# Nanobody variants against a DUF2004 protein from Rhodobacterales

The target is a DUF2004 domain-containing protein from Rhodobacterales, possibly a single domain of it. The site is a surface of strands and adjoining loops that mixes hydrophobic, polar and charged side chains.

Target sequence: MTDHNGKEAIARNEIKRVFGTPEGEDNVSLFVTHHLDELSSEEWREVCGAGTPSAQQILSSLALVSKWSSQDSEIIDIFDFSLPKNTTQYVISVAFDGDDISKITMES

Starting nanobody (VHH): EVQLVESGGGLVQAGGSLRLSCAASGSTLSRSPMGWYRQAPGKQRVVVASIFTATFKRYSNSVKGRFTISRDNAKNTVYLQMNSLKPEDTAVYYCWLAGGPGDEYWGQGTQVTVSS

Folding the sequences together gives this model.
């Protein structure tokens, strides 16, 4: 299976970049802090392999849970990430405008 | 090795309904995101619906209100209930499953033909 979309990789890199910045405060950083407050050590071991994971471990554990076309076309421009194993209904959604990320949101 | 098998396609008159099924096998994929794409004759494959959780689903604008995606995790099976079918829904429908980063799996497709 080949990687047909470098946008997924770009999205993952941007998620990591905005964590801890003002740009990420209401999306990526909120996602991390919310789940650190809500998940047990046992749940974290299932998700990340660590009972008290670092932010980096959490962000590296994100799974692509949807990819989407906002324009009903073959162009995939929305990538949704969340924790694996259905541990949360919250999603980090990354939207592209052309080749550039235009928006990151925390959604449910 | 992941294998996806679609079923439930066929010929139906406009206004009718069909239910597609896609059974996933070959791994512990009960929590993997799944979805449906379709490819109409002469066109590129486009996303129709996807499901992450029972409450996080996405639909293309052309099918919202008519199609419903659902999942039975015990059977590793995703469904697409297609109501109020239109001739423009005619396509081969493909099941999709997200693997790890950069990985994805596809079924062989099931034909849906909607006559006017």

Numbering is sequential along each chain and follows no antibody scheme. All structures and outcomes here are computed, and none is measured in an experiment. Each variant is built from and compared with the incumbent, the best design so far, which is initially the starting nanobody.

## 1. Position 104

With E to S at position 104 in CDR3, predicted binding is weaker. Binder E104 forms a salt bridge with target K67, and the variant has no reliably modelled placement. Serine is short and neutral, so losing that charge pair is the likely cost.

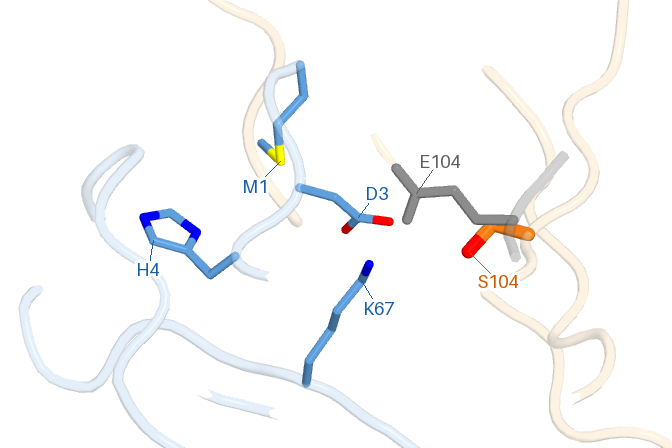
E to S at position 104 near target H4 and K67, with the old side chain gray, the new one orange and target residues blue. Dashes in these pictures mark polar contacts in a single prediction; the text counts only contacts that most of the models share.

## 2. Positions 31 and 56

R to S at position 31 in CDR1, together with F to T at position 56 in CDR2, is predicted to impair binding. In the incumbent, R31 rests against target N86, and F56 covers target D80, V91 and S108. The variant's pose is uncertain. Both replacements remove packing surface, and either could be responsible.

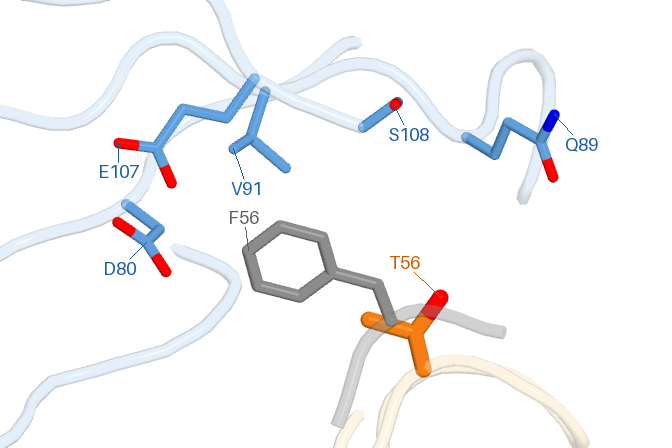
F to T at position 56, with target D80, V91, E107 and S108.

## 3. Positions 96 and 103

W to F at position 96 and D to V at position 103, both in CDR3, leave predicted affinity essentially unchanged. W96 lies against target K67, whereas F96 keeps no consistent contact, and position 103 has none in either form. The tryptophan's packing appears dispensable, but the variant is not carried forward.

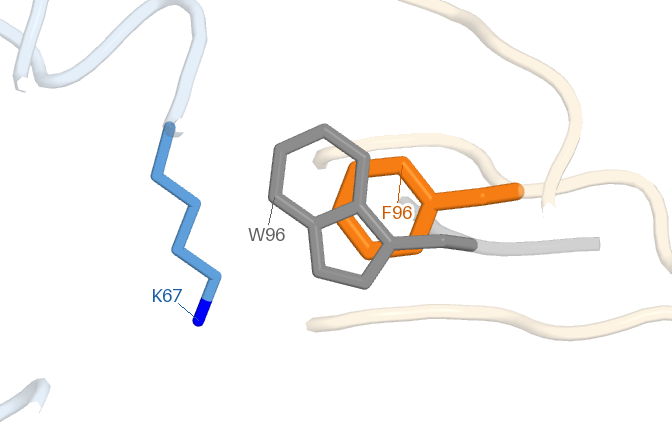
W to F at position 96, with target K67.

## 4. Position 56

Predicted affinity decreases with F to K at position 56. The phenyl ring that covers target D80, V91 and S108 is gone, and the complex is no longer modelled with confidence. Lysine might complement the nearby acids, but a flexible, charged chain is probably a poor substitute for a flat ring over valine.

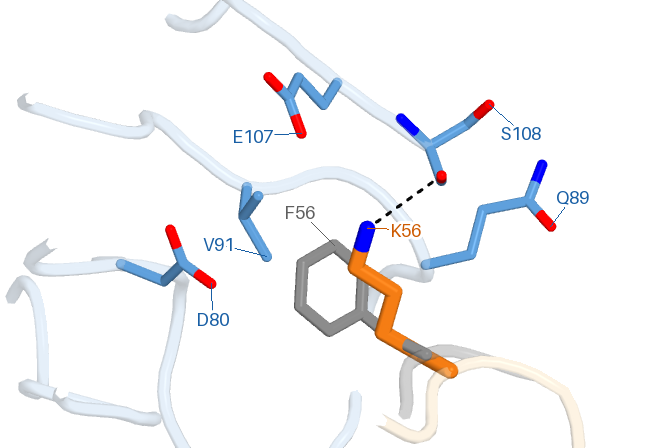
F to K at position 56, with target D80, V91, E107 and S108.

## 5. Positions 50 and 58

S to L at position 50 and R to L at position 58, both in CDR2, give weaker predicted binding. Binder S50 hydrogen-bonds to target S66. Binder R58 lies against target W68, forms salt bridges with D80 and E107, and hydrogen-bonds to S93. Leucine side chains can make none of these polar interactions, which may explain why the variant finds no dependable pose.

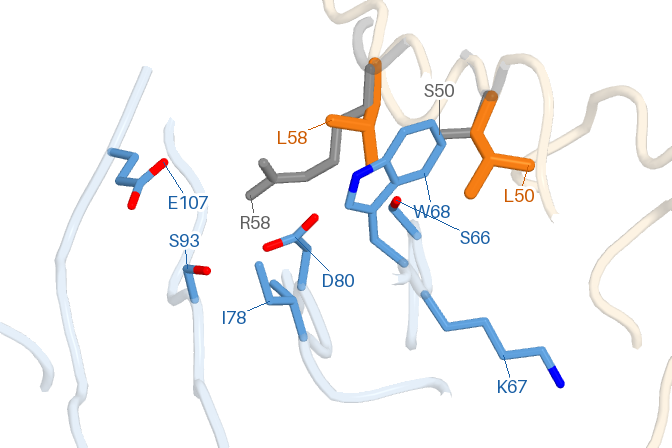
S to L at position 50 and R to L at position 58, overlaid on the earlier pose, with target S66, W68, D80 and S93.

## 6. Positions 31 and 52

R to E at position 31 in CDR1, combined with F to A at position 52 in CDR2, is predicted to improve binding. E31 keeps the contact with target N86 and adds K85, a suitable neighbour for an acid. A52 still meets target V65 but gives up the phenylalanine's contacts with S82 and V91.

Elsewhere, binder A54 gains a backbone hydrogen bond to target N86 and binder S50 settles against target W68, while binder R58 loses its salt bridge with target E107. Removing the ring may let CDR2 sit closer, although the two replacements cannot be credited separately. This variant becomes the incumbent.

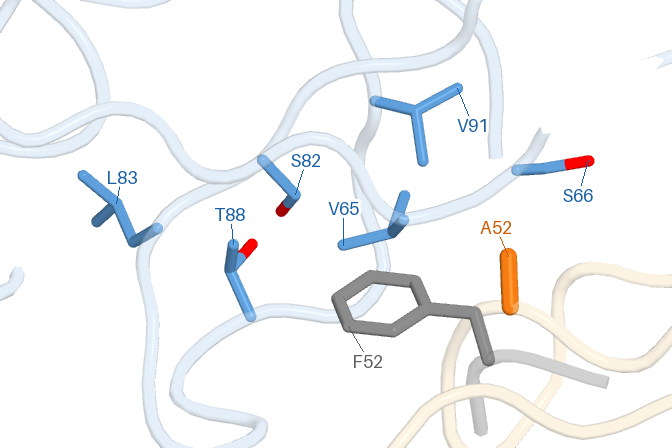
F to A at position 52, with target V65, S82 and V91.

## 7. Positions 58 and 59

After R to V at position 58 and Y to Q at position 59 in CDR2, predicted binding is much weaker. Binder R58 still engages target W68, D80 and S93, while Y59 only grazes W68. The variant's placement is unreliable. Losing the arginine is the likelier cause, since valine has neither its reach nor its charge.

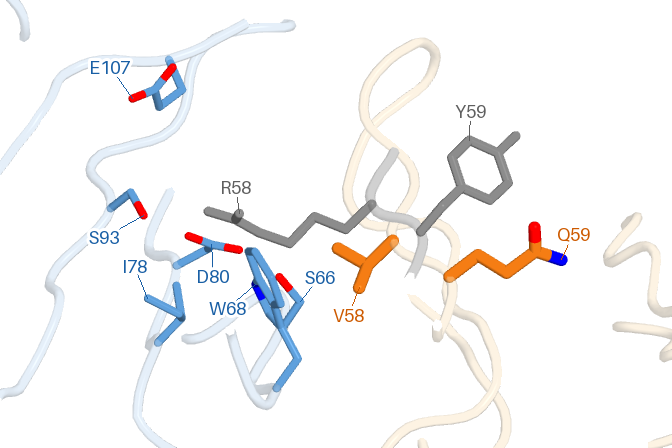
R to V at position 58 and Y to Q at position 59, with target W68, D80 and S93.

## 8. Positions 53 and 58

Predicted affinity decreases sharply with T to G at position 53 and R to Y at position 58. T53, in CDR2, only brushes target N86, T88 and Q89. Tyrosine could in principle stack on target W68, but it cannot reproduce the arginine's salt bridge with D80, and glycine may loosen the loop. No convincing complex emerges.

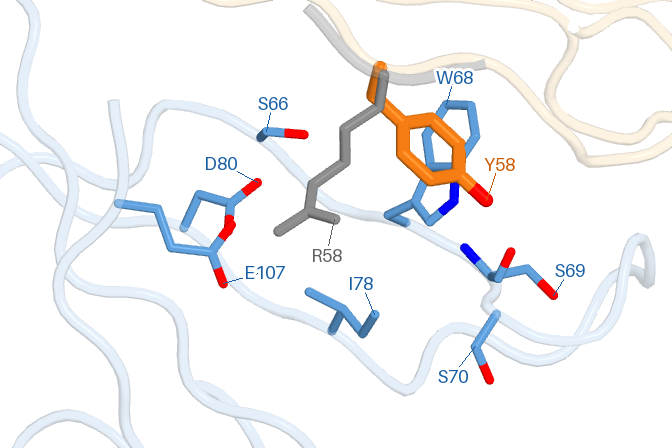
R to Y at position 58, overlaid on the earlier pose, with target W68, I78 and D80.

## 9. Position 52

A to Y at position 52 is predicted to impair binding. The alanine's methyl group sits against target V65, while the tyrosine variant has no well-defined pose. A ring is accommodated here in the starting design, but this one may crowd the incumbent's CDR2 arrangement or bury a hydroxyl without a partner.

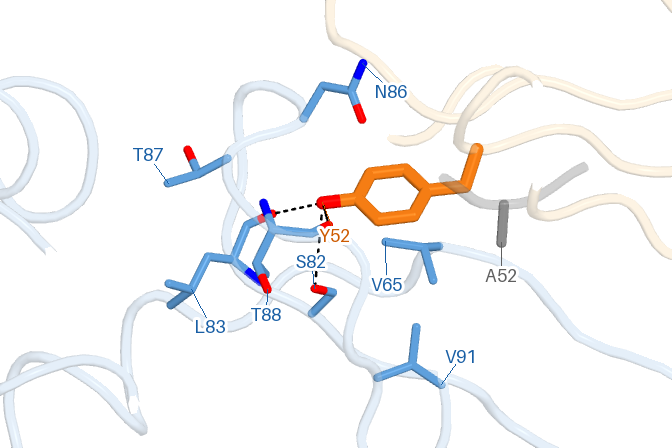
A to Y at position 52, with target V65, S82, N86 and V91.

## 10. Position 33

P to V at position 33 in CDR1 makes predicted binding far weaker. Proline contacts target V65, and with valine the binder cannot be placed reliably. Both residues are hydrophobic, so shape is the more plausible explanation: a branched side chain may fit badly or shift the loop.

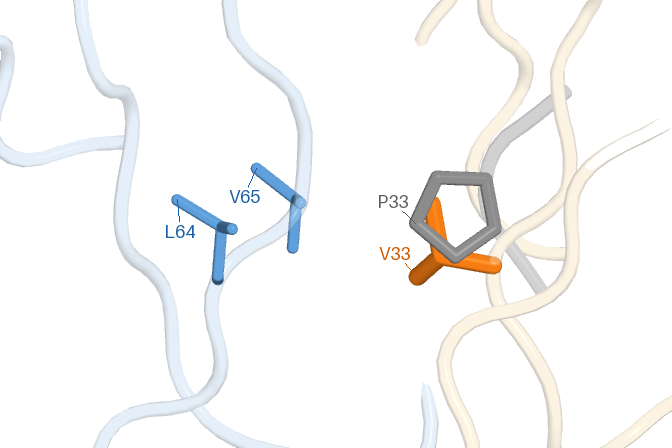
P to V at position 33, with target L64 and V65.

## 11. Positions 52 and 58

A to K at position 52 and R to K at position 58 cause a large decrease in predicted affinity, and the pose becomes uncertain. K52 puts a long, charged chain where alanine meets hydrophobic target V65. K58 keeps the positive charge but lacks the flat guanidinium group that suits target W68, D80 and S93 together. Either change could account for the loss.

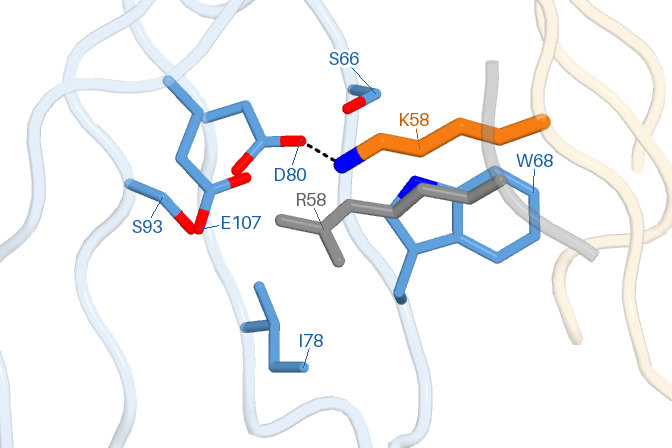
R to K at position 58, with target W68, D80 and S93.

## 12. Positions 56 and 58

F to L at position 56 with R to Y at position 58 is predicted to impair binding severely. The incumbent's F56 spans target D80, V91, E107 and S108, beside the R58 salt bridge to D80. The variant has no trustworthy pose. Since other variants lacking R58 also fare badly, this says little about leucine at position 56.

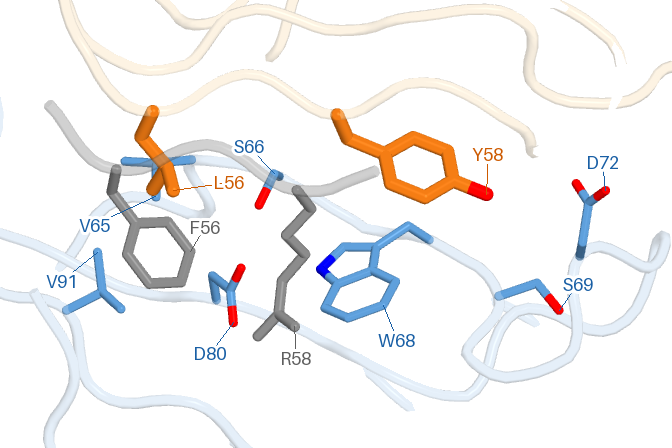
F to L at position 56 and R to Y at position 58, with target W68, D80 and V91.

## 13. Position 56

With F to Y at position 56, predicted binding is about the same. The ring still covers target V91, E107 and S108, and a hydrogen bond to E107 appears as the contact with D80 drops away. Set beside the lysine result, this suggests that the aromatic ring matters more than an added polar group. The incumbent keeps F56.

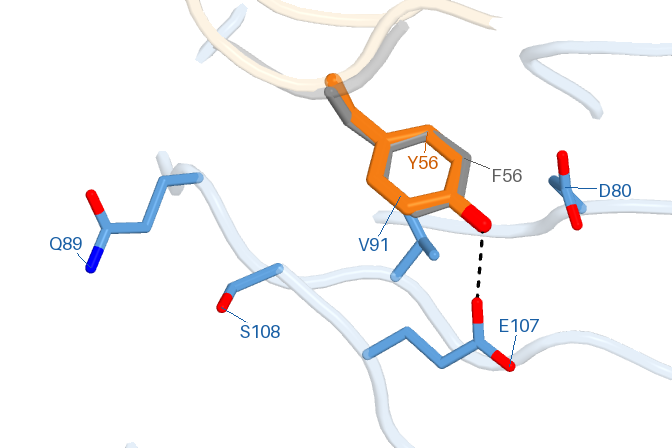
F to Y at position 56, with target D80, V91, E107 and S108.

## 14. Positions 50 and 58

Predicted binding is much weaker with S to Q at position 50 and R to D at position 58, and no clear binding mode remains. Glutamine adds bulk where serine fits against target W68. Aspartate puts a negative charge where arginine pairs with target D80, probably turning attraction into repulsion.

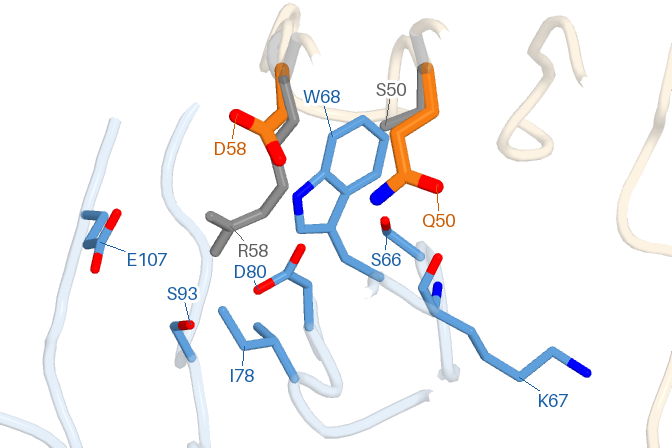
S to Q at position 50 and R to D at position 58, overlaid on the earlier pose, with target S66, W68 and D80.

## 15. Position 96

W to D at position 96 in CDR3 increases predicted affinity. Neither the incumbent's tryptophan nor the new aspartate holds a persistent contact with the target, so the contacts do not explain the gain. Longer-range attraction to target K67 is one possibility. This variant takes over as the incumbent, carrying E31, A52 and D96.

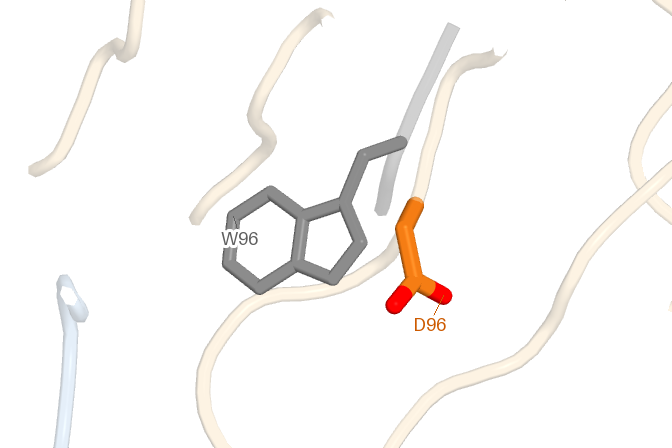
W to D at position 96, with no target residue close enough to draw.

## 16. Positions 55 and 58

T to S at position 55 in CDR2, paired with R to Y at position 58, lowers predicted affinity greatly. T55 has only marginal contact with target Q89, and serine is a conservative substitute. The unsettled pose more probably reflects the loss of the arginine's interactions with target W68, D80 and S93.

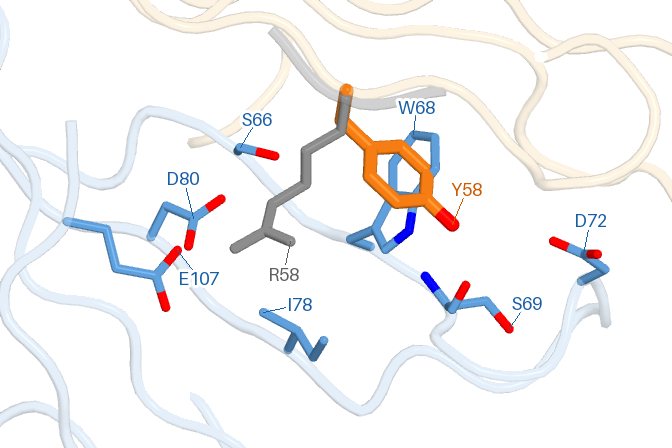
R to Y at position 58, overlaid on the earlier pose, with target W68, D80 and E107.

## 17. Position 55

For T to D at position 55, predicted binding is weaker. The faint contact with target Q89 disappears, as does the incumbent's hydrogen bond between binder S50 and target S66. The aspartate finds no lasting partner, and the more distant loss suggests that it disturbs how CDR2 sits.

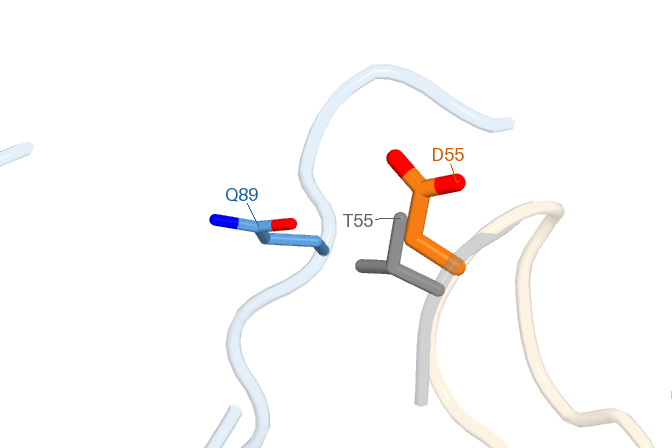
T to D at position 55, with target Q89.

## 18. Position 58

R to L at position 58 is predicted to impair binding strongly, leaving no credible pose. Made alone, this replacement isolates the arginine's importance. Leucine could offer hydrophobic contact to target W68, but neither the salt bridge with D80 nor the hydrogen bond to S93, so those polar interactions appear central.

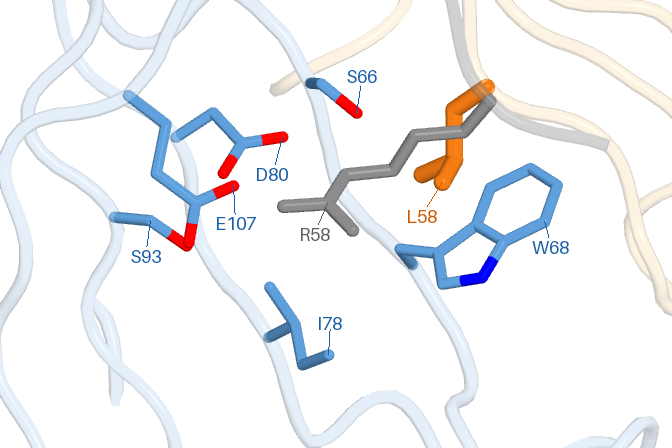
R to L at position 58, overlaid on the earlier pose, with target W68, D80 and S93.

## 19. Positions 33 and 103

With P to G at position 33 in CDR1 and D to L at position 103 in CDR3, predicted binding is much stronger. Proline's packing against target V65 gives way to glycine's light touch on L64 and V65. D103 skims target M1 and H4, whereas L103 has no regular contact.

Binder S30 gains a backbone-to-backbone hydrogen bond with target K85. Glycine may give CDR1 the room or flexibility to make it, consistent with the poor result for valine, but neither replacement is tested alone. The variant becomes the incumbent.

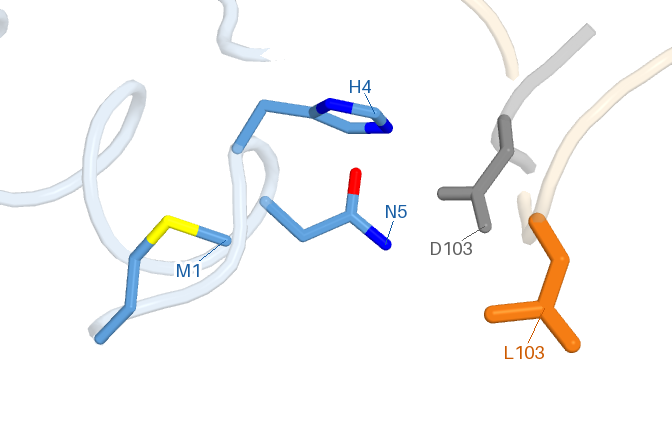
D to L at position 103, with target M1, H4 and N5.

## The best design

Variant 19 is the overall best, with a confidently modelled interface and much stronger predicted binding than the start. It carries the binder replacements R to E at position 31, P to G at position 33, F to A at position 52, W to D at position 96 and D to L at position 103.

Final nanobody: EVQLVESGGGLVQAGGSLRLSCAASGSTLSESGMGWYRQAPGKQRVVVASIATATFKRYSNSVKGRFTISRDNAKNTVYLQMNSLKPEDTAVYYCDLAGGPGLEYWGQGTQVTVSS

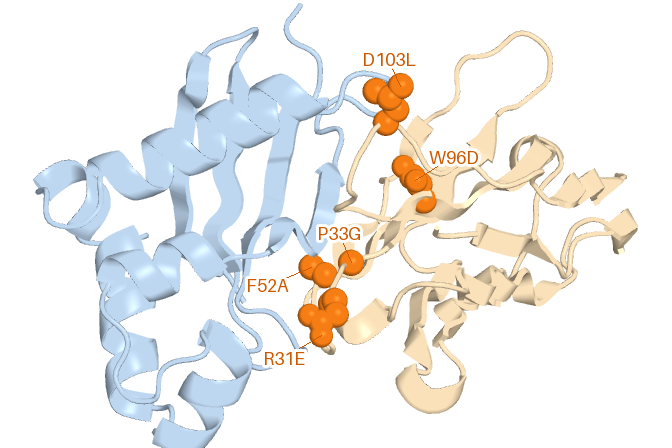
The final complex, with the target pale blue, the binder pale orange and side chains that differ from the start as orange spheres.

## What this target wants from a binder

The predictions favor an interface anchored by CDR2. Arginine at binder position 58 lies against target W68, pairs with D80 and hydrogen-bonds to S93. Position 56 suits an aromatic ring, F or Y, over target V91, E107 and S108. Binder S50 hydrogen-bonds to target S66, though it is never varied alone.

Around this anchor, the favored design has small residues near target V65 and acids facing target lysines. Binder G33 and A52 accompany backbone hydrogen bonds from binder S30 and A54 to target K85 and N86, with the caveat that each arrives alongside another replacement. In the final model, binder E31 and D96 form salt bridges with target K85 and K67, respectively. Binder A98 rests on target L64, V65 and S66, and framework residues Q44, V46 and V47 meet target E74, S73 and W68.

The predictions disfavor valine at binder position 33, tyrosine at 52, aspartate at 55, lysine at 56 and, at least in the starting design, serine at 104. Above all, they favor keeping binder R58, since every variant that replaces it has weaker predicted binding.